# Designing a minibinder against a BON domain-containing protein

A tryptophan, with its broad, flat indole ring, is the most distinctive residue of the site we study here. It sits on a helix of our target, a BON domain-containing protein from Comamonadaceae, and the binder is a miniprotein of 85 residues.

Target sequence: MRLKSTVFLLLLIPAANLFAQEDLLNPFGDPFVQLSSGLPGCPVPSEPVYSRAQFQSLAHERSQRGVSCWLAGRCRLPNAYLYDREIVPRVKLAINASGQFGDTSLWALGERRFVWLKGCVSSDEQARRLEQLVRGLDDVEGVYLELMTGTDGAAPYPIKR

Starting binder: GKSVEEQAEELYDDLIEDKEEIEKELGVKFSKEIEERKEVVILKFEEIVKSKSPNEKIGILAQIFPELNKEQLIKLLIKVLKKLQ

Modelled complex:
């Protein structure tokens, strides 16, 4: 028989364990566009999300990459990430002009002359053709694929909420 | 003294207050993003305040104002350096 001394726990829940999180949506402004929409039900990728701390730790390096080359007159743009604003529209135009990807739902993210291709394709062979097309475009240094075949699997990328 | 955050907010406010005059002098229109994404832009201005050299500052300005060519960025840098004195 005893009791309950339990306690009065009018213990305060420590407010210090509930932090306000500062998440920033695509704070660097990396170009992110949809290329095609031919597979309904394809999970939509999120834009890059950074905490404020992540943004601050990366901001300096991102702003300086290419500045010396540009000041010396050897590079056309002052920042390697500024090429992405030209690359990503070029990817969209090339994909549309090819006529080969109408049965895909694709997005492109440009980051420092790399192109991240996300979404859904109809076959592995189509993914390979997509990669080859994009690798061949001006100013593209590399390509990363985050693709699934069909729309029914787990997306290989963070999904927009 | 003023914190980095306070200096960055003042720099932003000053540039927005003078926006039309600066656009006319440089012959360019700033992106609407400068005002629509004020929080992000102020964080980039904090990097300008913290950076130690004019070459570092102009690199950050080029990221904020991708429409500006080299001569326009140098003119803007001079205005920024005067405001930070």
């Amino acid at each position: 028989m005893r009791l309950k001394s339990t306690v009065f726990l009018l213990l305060l829940i420590p407010a210090a364990n509930l932090f306000a999180q500062e998440d920033l949506l695509n704070p660097f402004g990396d170009p992110f566009v949809q290329l095609s929409s031919g597979l309904p039900g394809c999970p939509v990728p999120s834009e890059p999300v950074y905490s404020r701390a992540q943004f601050q730790s990366l901001a300096h390096e991102r702003s300086q990459r290419g500045v010396s080359c540009w000041l010396a007159g050897r590079c056309r743009l002052p920042n390697a990430y500024l090429y992405d604003r030209e690359i990503v529209p070029r990817v969209k135009l090339a994909i549309n002009a090819s006529g080969q990807f109408g049965d895909t739902s694709l997005w492109a993210l440009g980051e420092r002359r790399f192109v991240w291709l996300k979404g859904c394709v109809s076959s592995d062979e189509q993914a390979r053709r997509l990669e080859q097309l994009v690798r061949g475009l001006d100013d593209v240094e590399g390509v990363y694929l985050e693709l699934m075949t069909g729309t029914d699997g787990a997306a290989p990328y963070p999904i927009k909420r | 003294g003023k914190s980095v955050e306070e200096q960055a907010e003042e720099l932003y406010d000053d540039l927005i207050e003078d926006k039309e005059e600066i656009e006319k002098e440089l012959g360019v229109k700033f992106s609407k993003e400068i005002e629509e994404r004020k929080e992000v832009v102020i964080l980039k201005f904090e990097e300008i305040v913290k950076s130690k050299s004019p070459n570092e500052k102009i690199g950050i300005l080029a990221q904020i104002f991708p429409e500006l060519n080299k001569e326009q960025l140098i003119k803007l840098l001079i205005k920024v350096l005067k405001k930070l004195q």

All structures and binding outcomes here come from computation, with no experiment behind them.

The tryptophan is target Trp70, and binder Ile58, Lys70 and Leu73 begin against it. Binder helix 4 also reaches target His60, Ser63, Gln64, Leu71 and Pro78. Binder helix 3 lies across target Arg52, Phe55 and Ala59, while binder Arg37, in a loop, hydrogen-bonds to the target backbone at Leu25 and Asn26.

Each round makes one edit to the current lead, meaning the best design so far, and compares the two.

## Round 1: Ala62→Asn

In the prediction, Ala62→Asn appears to compromise binding severely. Binder Ala62, in helix 4, rests its methyl group against Pro78 in a target loop. With asparagine, the binder can no longer be placed with confidence. A larger, polar side chain may fit poorly against the proline ring, though there are no reliable new contacts to confirm this. Ala62 stays.

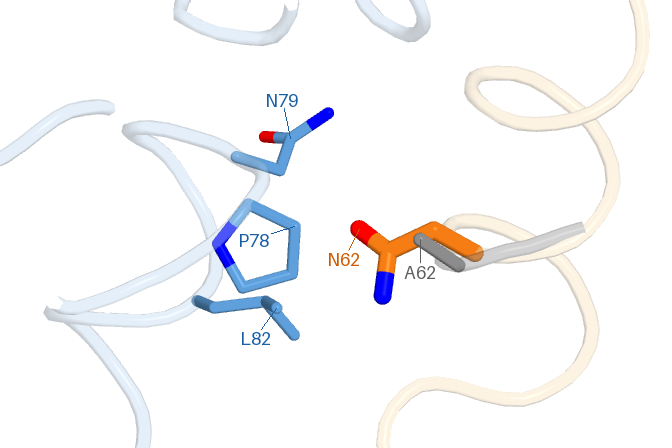
Ala62→Asn near target Pro78, Asn79 and Leu82, with the old side chain gray, the new one orange and target residues blue. Throughout, dashed lines are the polar contacts of just the one model drawn; the description keeps to bonds found in a majority of the models.

## Round 2: Glu56→Thr

Following Glu56→Thr, the binder is predicted to bind about as strongly as before. Binder Glu56, in helix 4, lies against target His60 and Gln64, and its backbone hydrogen-bonds to Gln64. The shorter threonine only grazes target Gln64, Val67 and Leu71, and the whole binder shifts.

Binder Glu33 and Glu39 gain salt bridges to target Arg85 and Arg52, respectively, while binder Arg37, Val40 and Lys44 lose contacts. Gains and losses seem to cancel, and the current lead is unchanged.

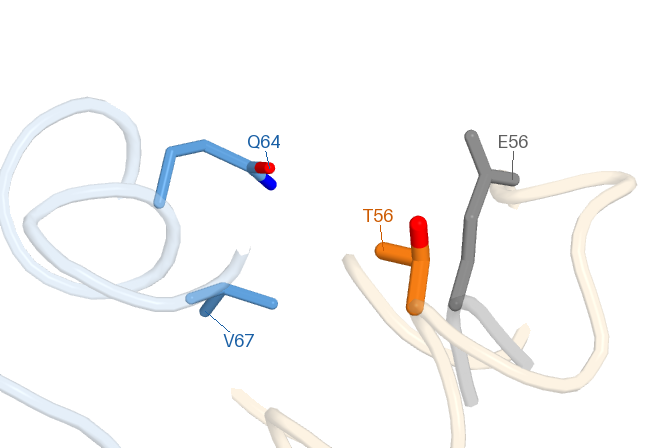
Glu56→Thr beside target Gln64 and Val67, with the old binder laid onto the new pose.

## Round 3: Asn55→Trp

Taken on its own, Asn55→Trp is predicted to favor binding. Binder position 55, in helix 4, contacts target Leu71 both before and after. The large ring plausibly covers more of that leucine than asparagine does. The gain comes despite the loss of the salt bridge between binder Glu46 and target Arg52, and the Trp55 design becomes the current lead.

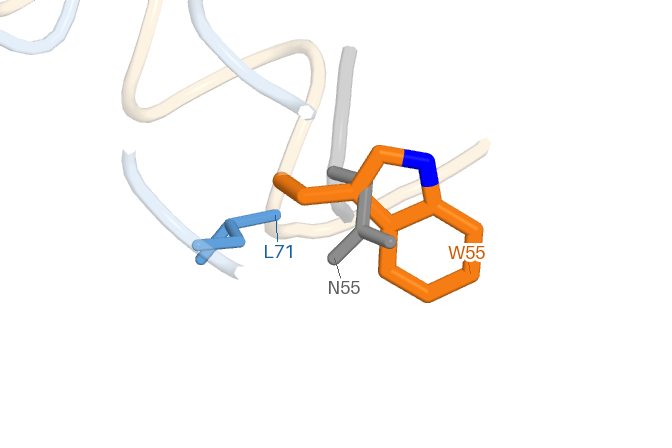
Asn55→Trp next to target Leu71.

## Round 4: Ile58→Leu

Following Ile58→Leu, we expect the binder to hold the target far less tightly. Either side chain at this helix 4 position lies against target Trp70. Nearby, however, binder Glu56 loses its contact with target His60 and its backbone hydrogen bond to Gln64, although binder Arg37 gains a bond to the backbone of target Asn26.

Leucine and isoleucine are the same size but branch at different carbons, so shape probably matters to how this helix sits. We keep Ile58.

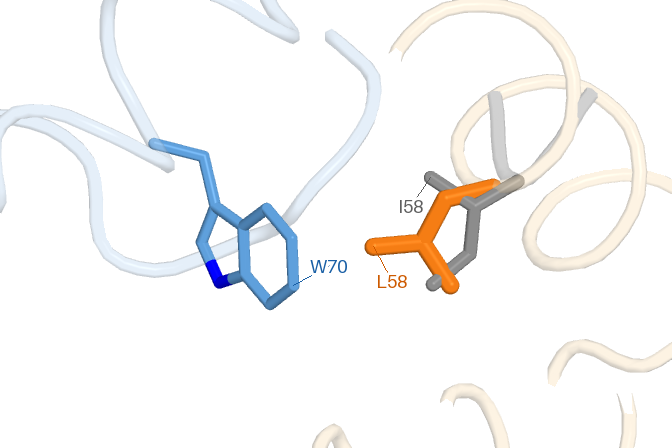
Ile58→Leu against target Trp70.

## Round 5: Trp55→Glu

Trp55→Glu is a computed improvement on the current lead. Binder Glu55 preserves the contact with target Leu71, extends to Val67 and hydrogen-bonds to Ser68. Elsewhere, binder Gln63 gives up a hydrogen bond to the backbone of target Arg62.

Glutamate has a short hydrocarbon stem ending in a carboxylate, which seems to suit a patch where a serine hydroxyl sits among nonpolar side chains. Glu55 is carried forward.

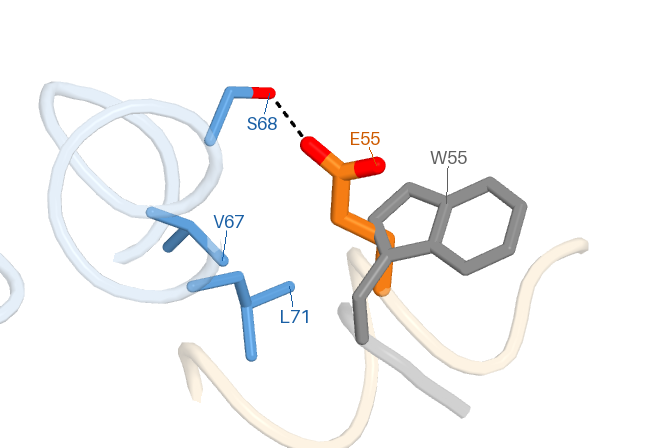
Trp55→Glu among target Val67, Ser68 and Leu71.

## Round 6: Lys70→Val

According to the modelling, Lys70→Val weakens binding greatly. Binder Lys70, in helix 5, lies along target Trp70 and hydrogen-bonds to that residue's backbone. The valine variant yields no dependable complex. Valine has neither lysine's reach nor its amino group, so it probably cannot take over either role. Lys70 remains.

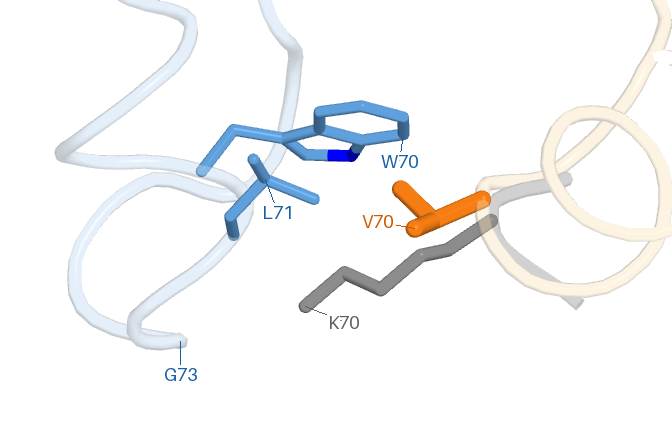
Lys70→Val near target Trp70, Leu71 and Gly73, with the variant laid onto the earlier design's pose.

## Round 7: Glu39→Phe

After Glu39→Phe, predicted binding is about as strong as before. Binder Glu39, in helix 3, only brushes target Leu24. Phenylalanine settles against target Glu22 and Leu24, and binder Arg37 picks up a hydrogen bond to the backbone of target Asn26. These additions bring no clear benefit, which suggests that position 39 is peripheral. The edit is not kept.

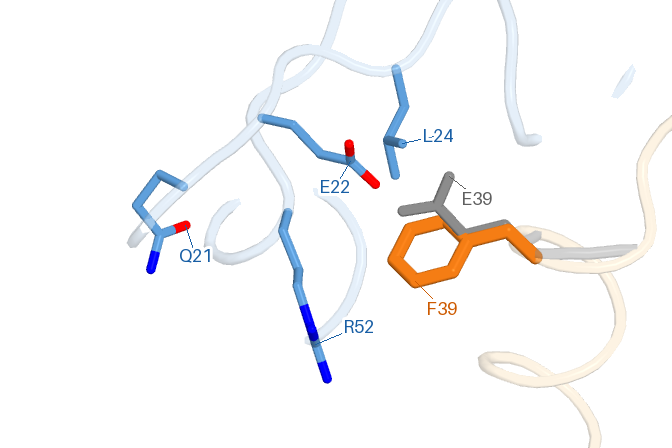
Glu39→Phe with target Gln21, Glu22, Leu24 and Arg52.

## Round 8: Leu43→Thr

By itself, Leu43→Thr appears to disfavor binding strongly in the model. Binder Leu43, in helix 3, nestles against target Arg52 and Phe55. With threonine, the binder's position on the target becomes uncertain. A shorter, more polar side chain likely fills this spot poorly, and threonine is also less favorable in a helix. Leu43 stays.

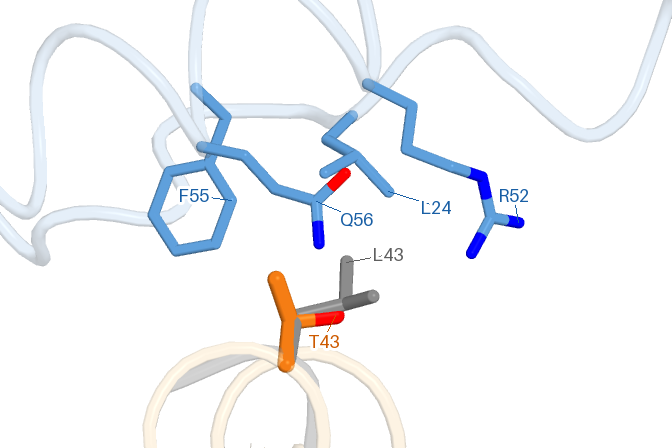
Leu43→Thr near target Leu24, Arg52, Phe55 and Gln56, with the variant laid onto the earlier design's pose.

## Round 9: Val40→Glu

With Val40→Glu, the binder is expected to bind much less tightly. Binder Val40, about a turn from Leu43, touches the rings of target Pro27 and Phe55. No trustworthy arrangement emerges for the glutamate variant. The likely cause is the cost of drawing a charge out of water and setting it against nonpolar surfaces. We keep Val40.

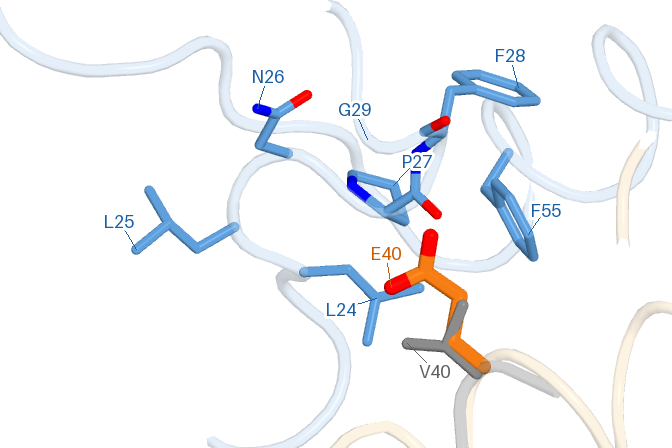
Val40→Glu near target Leu24 through Gly29 and Phe55, with the variant laid onto the earlier design's pose.

## Round 10: Glu47→His

Glu47→His is a predicted regression from the current lead. Binder Glu47, in helix 3, makes only glancing contact with target Gln56, Ala59 and His60. Histidine fits more closely against Gln56 and Ala59 and hydrogen-bonds to Gln56. The contacts look better, so they do not explain the decline. Glu47 is retained.

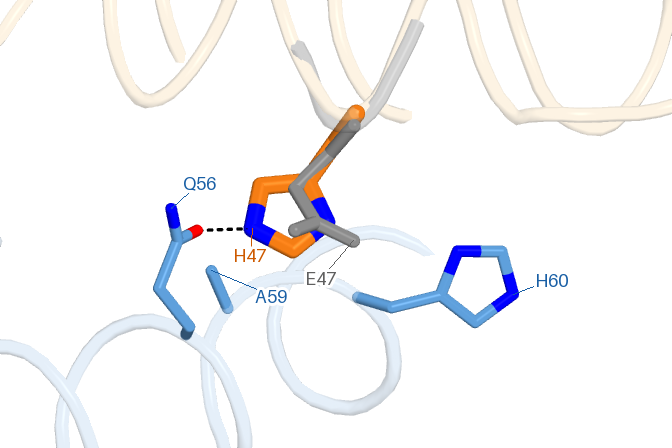
Glu47→His facing target Gln56, Ala59 and His60.

## Round 11: Glu55→Leu

The calculation suggests that Glu55→Leu compromises binding badly. Binder Leu55 still meets target Val67 and Leu71, but its side chain cannot hydrogen-bond to Ser68. Since the nonpolar contacts survive, we can infer that glutamate's polar tip supplies much of its advantage. Glu55 stays.

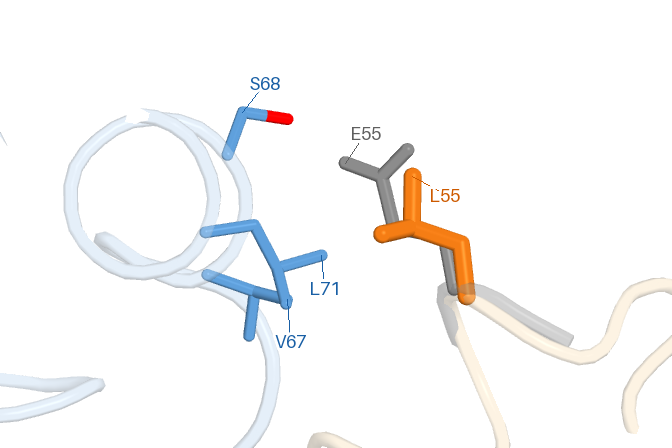
Glu55→Leu beside target Val67, Ser68 and Leu71.

## Round 12: Leu43→Trp

Following Leu43→Trp, the modelled binder binds far more weakly. Binder Trp43 keeps contact with target Phe55 but trades Arg52 for Gln56. Its neighbors lose their hold: binder Arg37 on the backbone of target Leu25, binder Val40 on target Pro27, and binder Lys44 on target Phe55.

The bulky ring probably props this region away from the target. Together with round 8, this points to a medium-sized nonpolar side chain, and Leu43 remains.

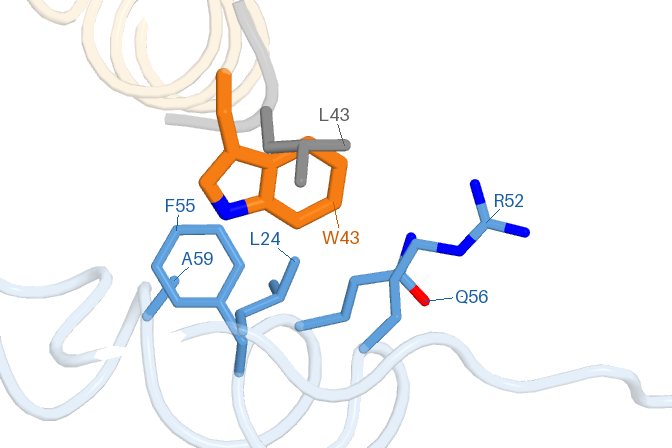
Leu43→Trp among target Leu24, Arg52, Phe55, Gln56 and Ala59.

## Round 13: Glu46→Thr

Taken alone, Glu46→Thr is predicted to be roughly neutral for binding. In the current lead, binder Glu46 in helix 3 hydrogen-bonds to target Gln56, whereas threonine scarcely reaches it. That bond apparently adds little, perhaps because water can satisfy the same polar groups. With nothing gained, we keep Glu46.

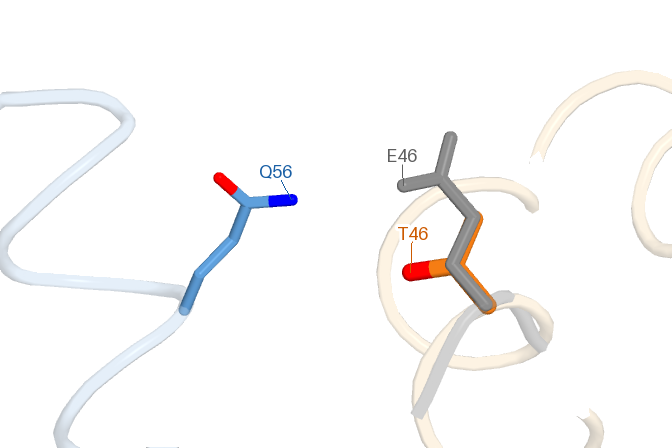
Glu46→Thr opposite target Gln56.

## Round 14: Ile60→Val

After Ile60→Val, the binder is expected to bind about as tightly as the current lead. Binder Ile60, in helix 4, skims target Ser63 and Gln64, while valine sits more firmly against Ser63. Both side chains are nonpolar and β-branched, and isoleucine's extra carbon seems to matter little here. The current lead keeps Ile60.

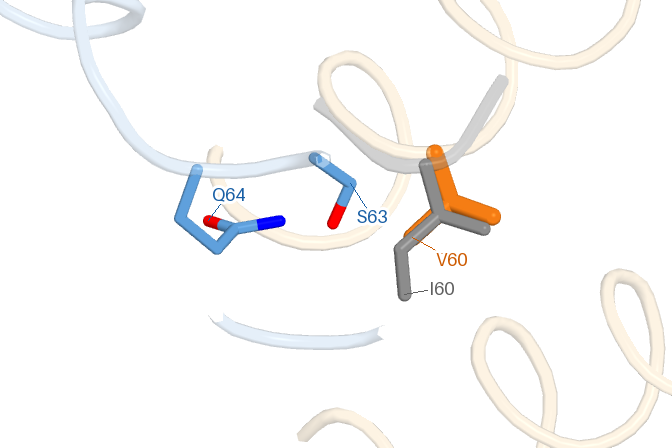
Ile60→Val near target Ser63 and Gln64.

## Round 15: Glu55→Ile

Glu55→Ile is computed to be a step back from the current lead. Binder Ile55 touches target Leu71 but loses the Val67 contact and the Ser68 hydrogen bond. This again supports a role for the polar tip, although the contacts do not explain why isoleucine costs less than leucine. Glu55 stays.

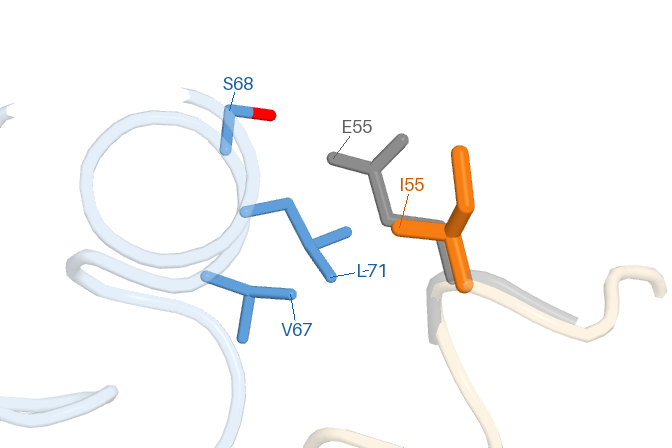
Glu55→Ile alongside target Val67, Ser68 and Leu71.

## Round 16: Leu73→Glu

In the prediction, Leu73→Glu appears to damage binding heavily. Binder position 73, in helix 5, lies against target Trp70 with either side chain. Binder Lys70 even gains contact with target Leu71, including a hydrogen bond to its backbone.

The trouble is probably chemical, since a carboxylate is a poor substitute for hydrocarbon against an electron-rich indole ring. We keep Leu73.

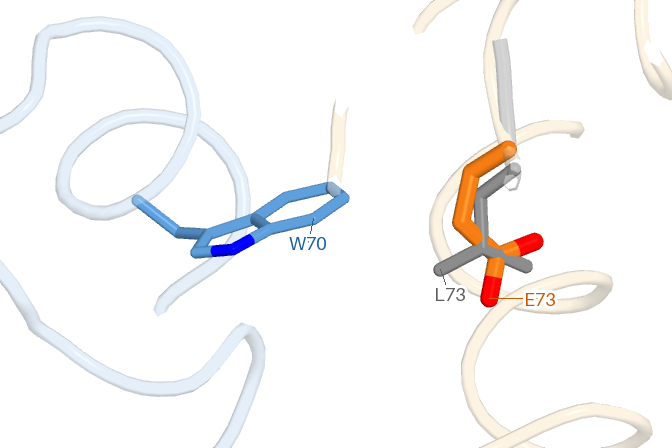
Leu73→Glu against target Trp70.

## Round 17: Gln63→Glu

Following Gln63→Glu, computed binding is essentially unchanged. Binder position 63, in helix 4, remains against target Ser63, and glutamate adds a hydrogen bond to target Asn79. The two side chains have nearly the same shape, and the new bond may only repay the cost of partly shielding a charge from water. Gln63 is retained.

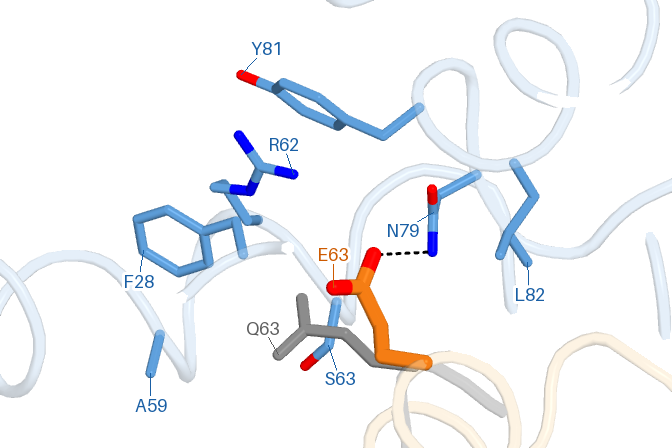
Gln63→Glu with target Arg62, Ser63, Asn79 and neighboring residues.

## Round 18: Lys44→Tyr

Taken on its own, Lys44→Tyr is predicted to strengthen binding. Binder Lys44, in helix 3, contacts target Phe55, and tyrosine covers Ala59 as well. Binder Arg37 gains contact with target Pro27 and a hydrogen bond to the backbone of target Asn26, while binder Gln63 bonds to target Asn79.

An aromatic ring plausibly suits this nonpolar patch better than lysine does. Similar hydrogen bonds bring no clear gain in rounds 7 and 17, so the ring's own packing is the likelier cause. Tyr44 is carried forward.

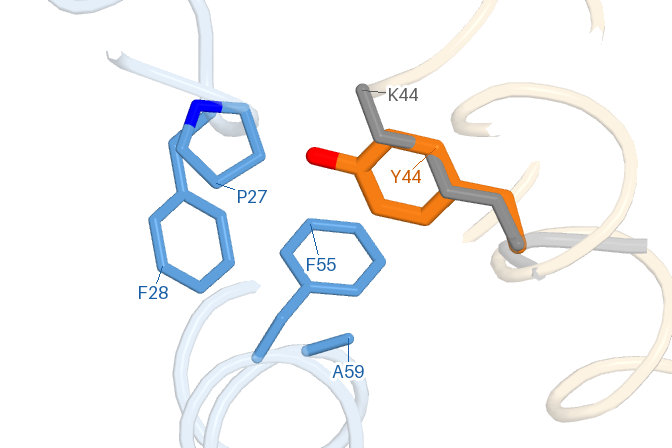
Lys44→Tyr near target Pro27, Phe28, Phe55 and Ala59.

## What this target wants from a binder

The best design overall differs from the start by Lys44→Tyr/Asn55→Glu, with position 55 passing through tryptophan on the way. It is predicted to bind far better than the starting binder, and its interface is modelled with confidence.

Final binder: GKSVEEQAEELYDDLIEDKEEIEKELGVKFSKEIEERKEVVILYFEEIVKSKSPEEKIGILAQIFPELNKEQLIKLLIKVLKKLQ

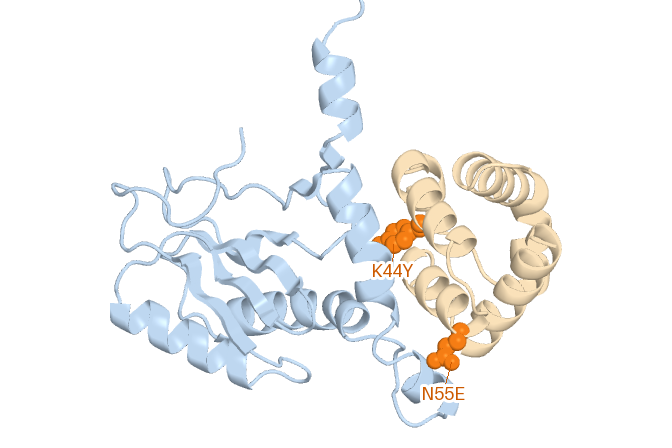
The final complex, with the target pale blue, the binder pale orange and the side chains that differ from the start as orange spheres.

The predictions favor close, largely nonpolar packing around two aromatic residues of the target. At target Trp70, they favor binder Ile58, Leu73 and a long Lys70 that can also hydrogen-bond to the backbone. At target Phe55, they favor a compact Val40, a medium-sized Leu43 and an aromatic Tyr44 on the binder. Beside them, binder Arg37 bonds to the target backbone from Leu25 to Pro27, though its contribution is untested.

At binder position 55, the preferred side chain is glutamate, which lies against target Val67 and Leu71 while hydrogen-bonding to Ser68. Binder position 62 seems best left small. Binder positions 39, 46, 56, 60 and 63 each tolerate the substitution tried, although threonine at 56 shifts the pose.

On the binder, the predictions argue against negative charge at 40 or 73, a shorter or much bulkier side chain at 43, valine at 70, asparagine at 62, histidine at 47, and purely aliphatic replacements for Glu55. They also disfavor leucine at 58, so even a swap that preserves size and hydrophobicity should be avoided if it changes the fit against target Trp70.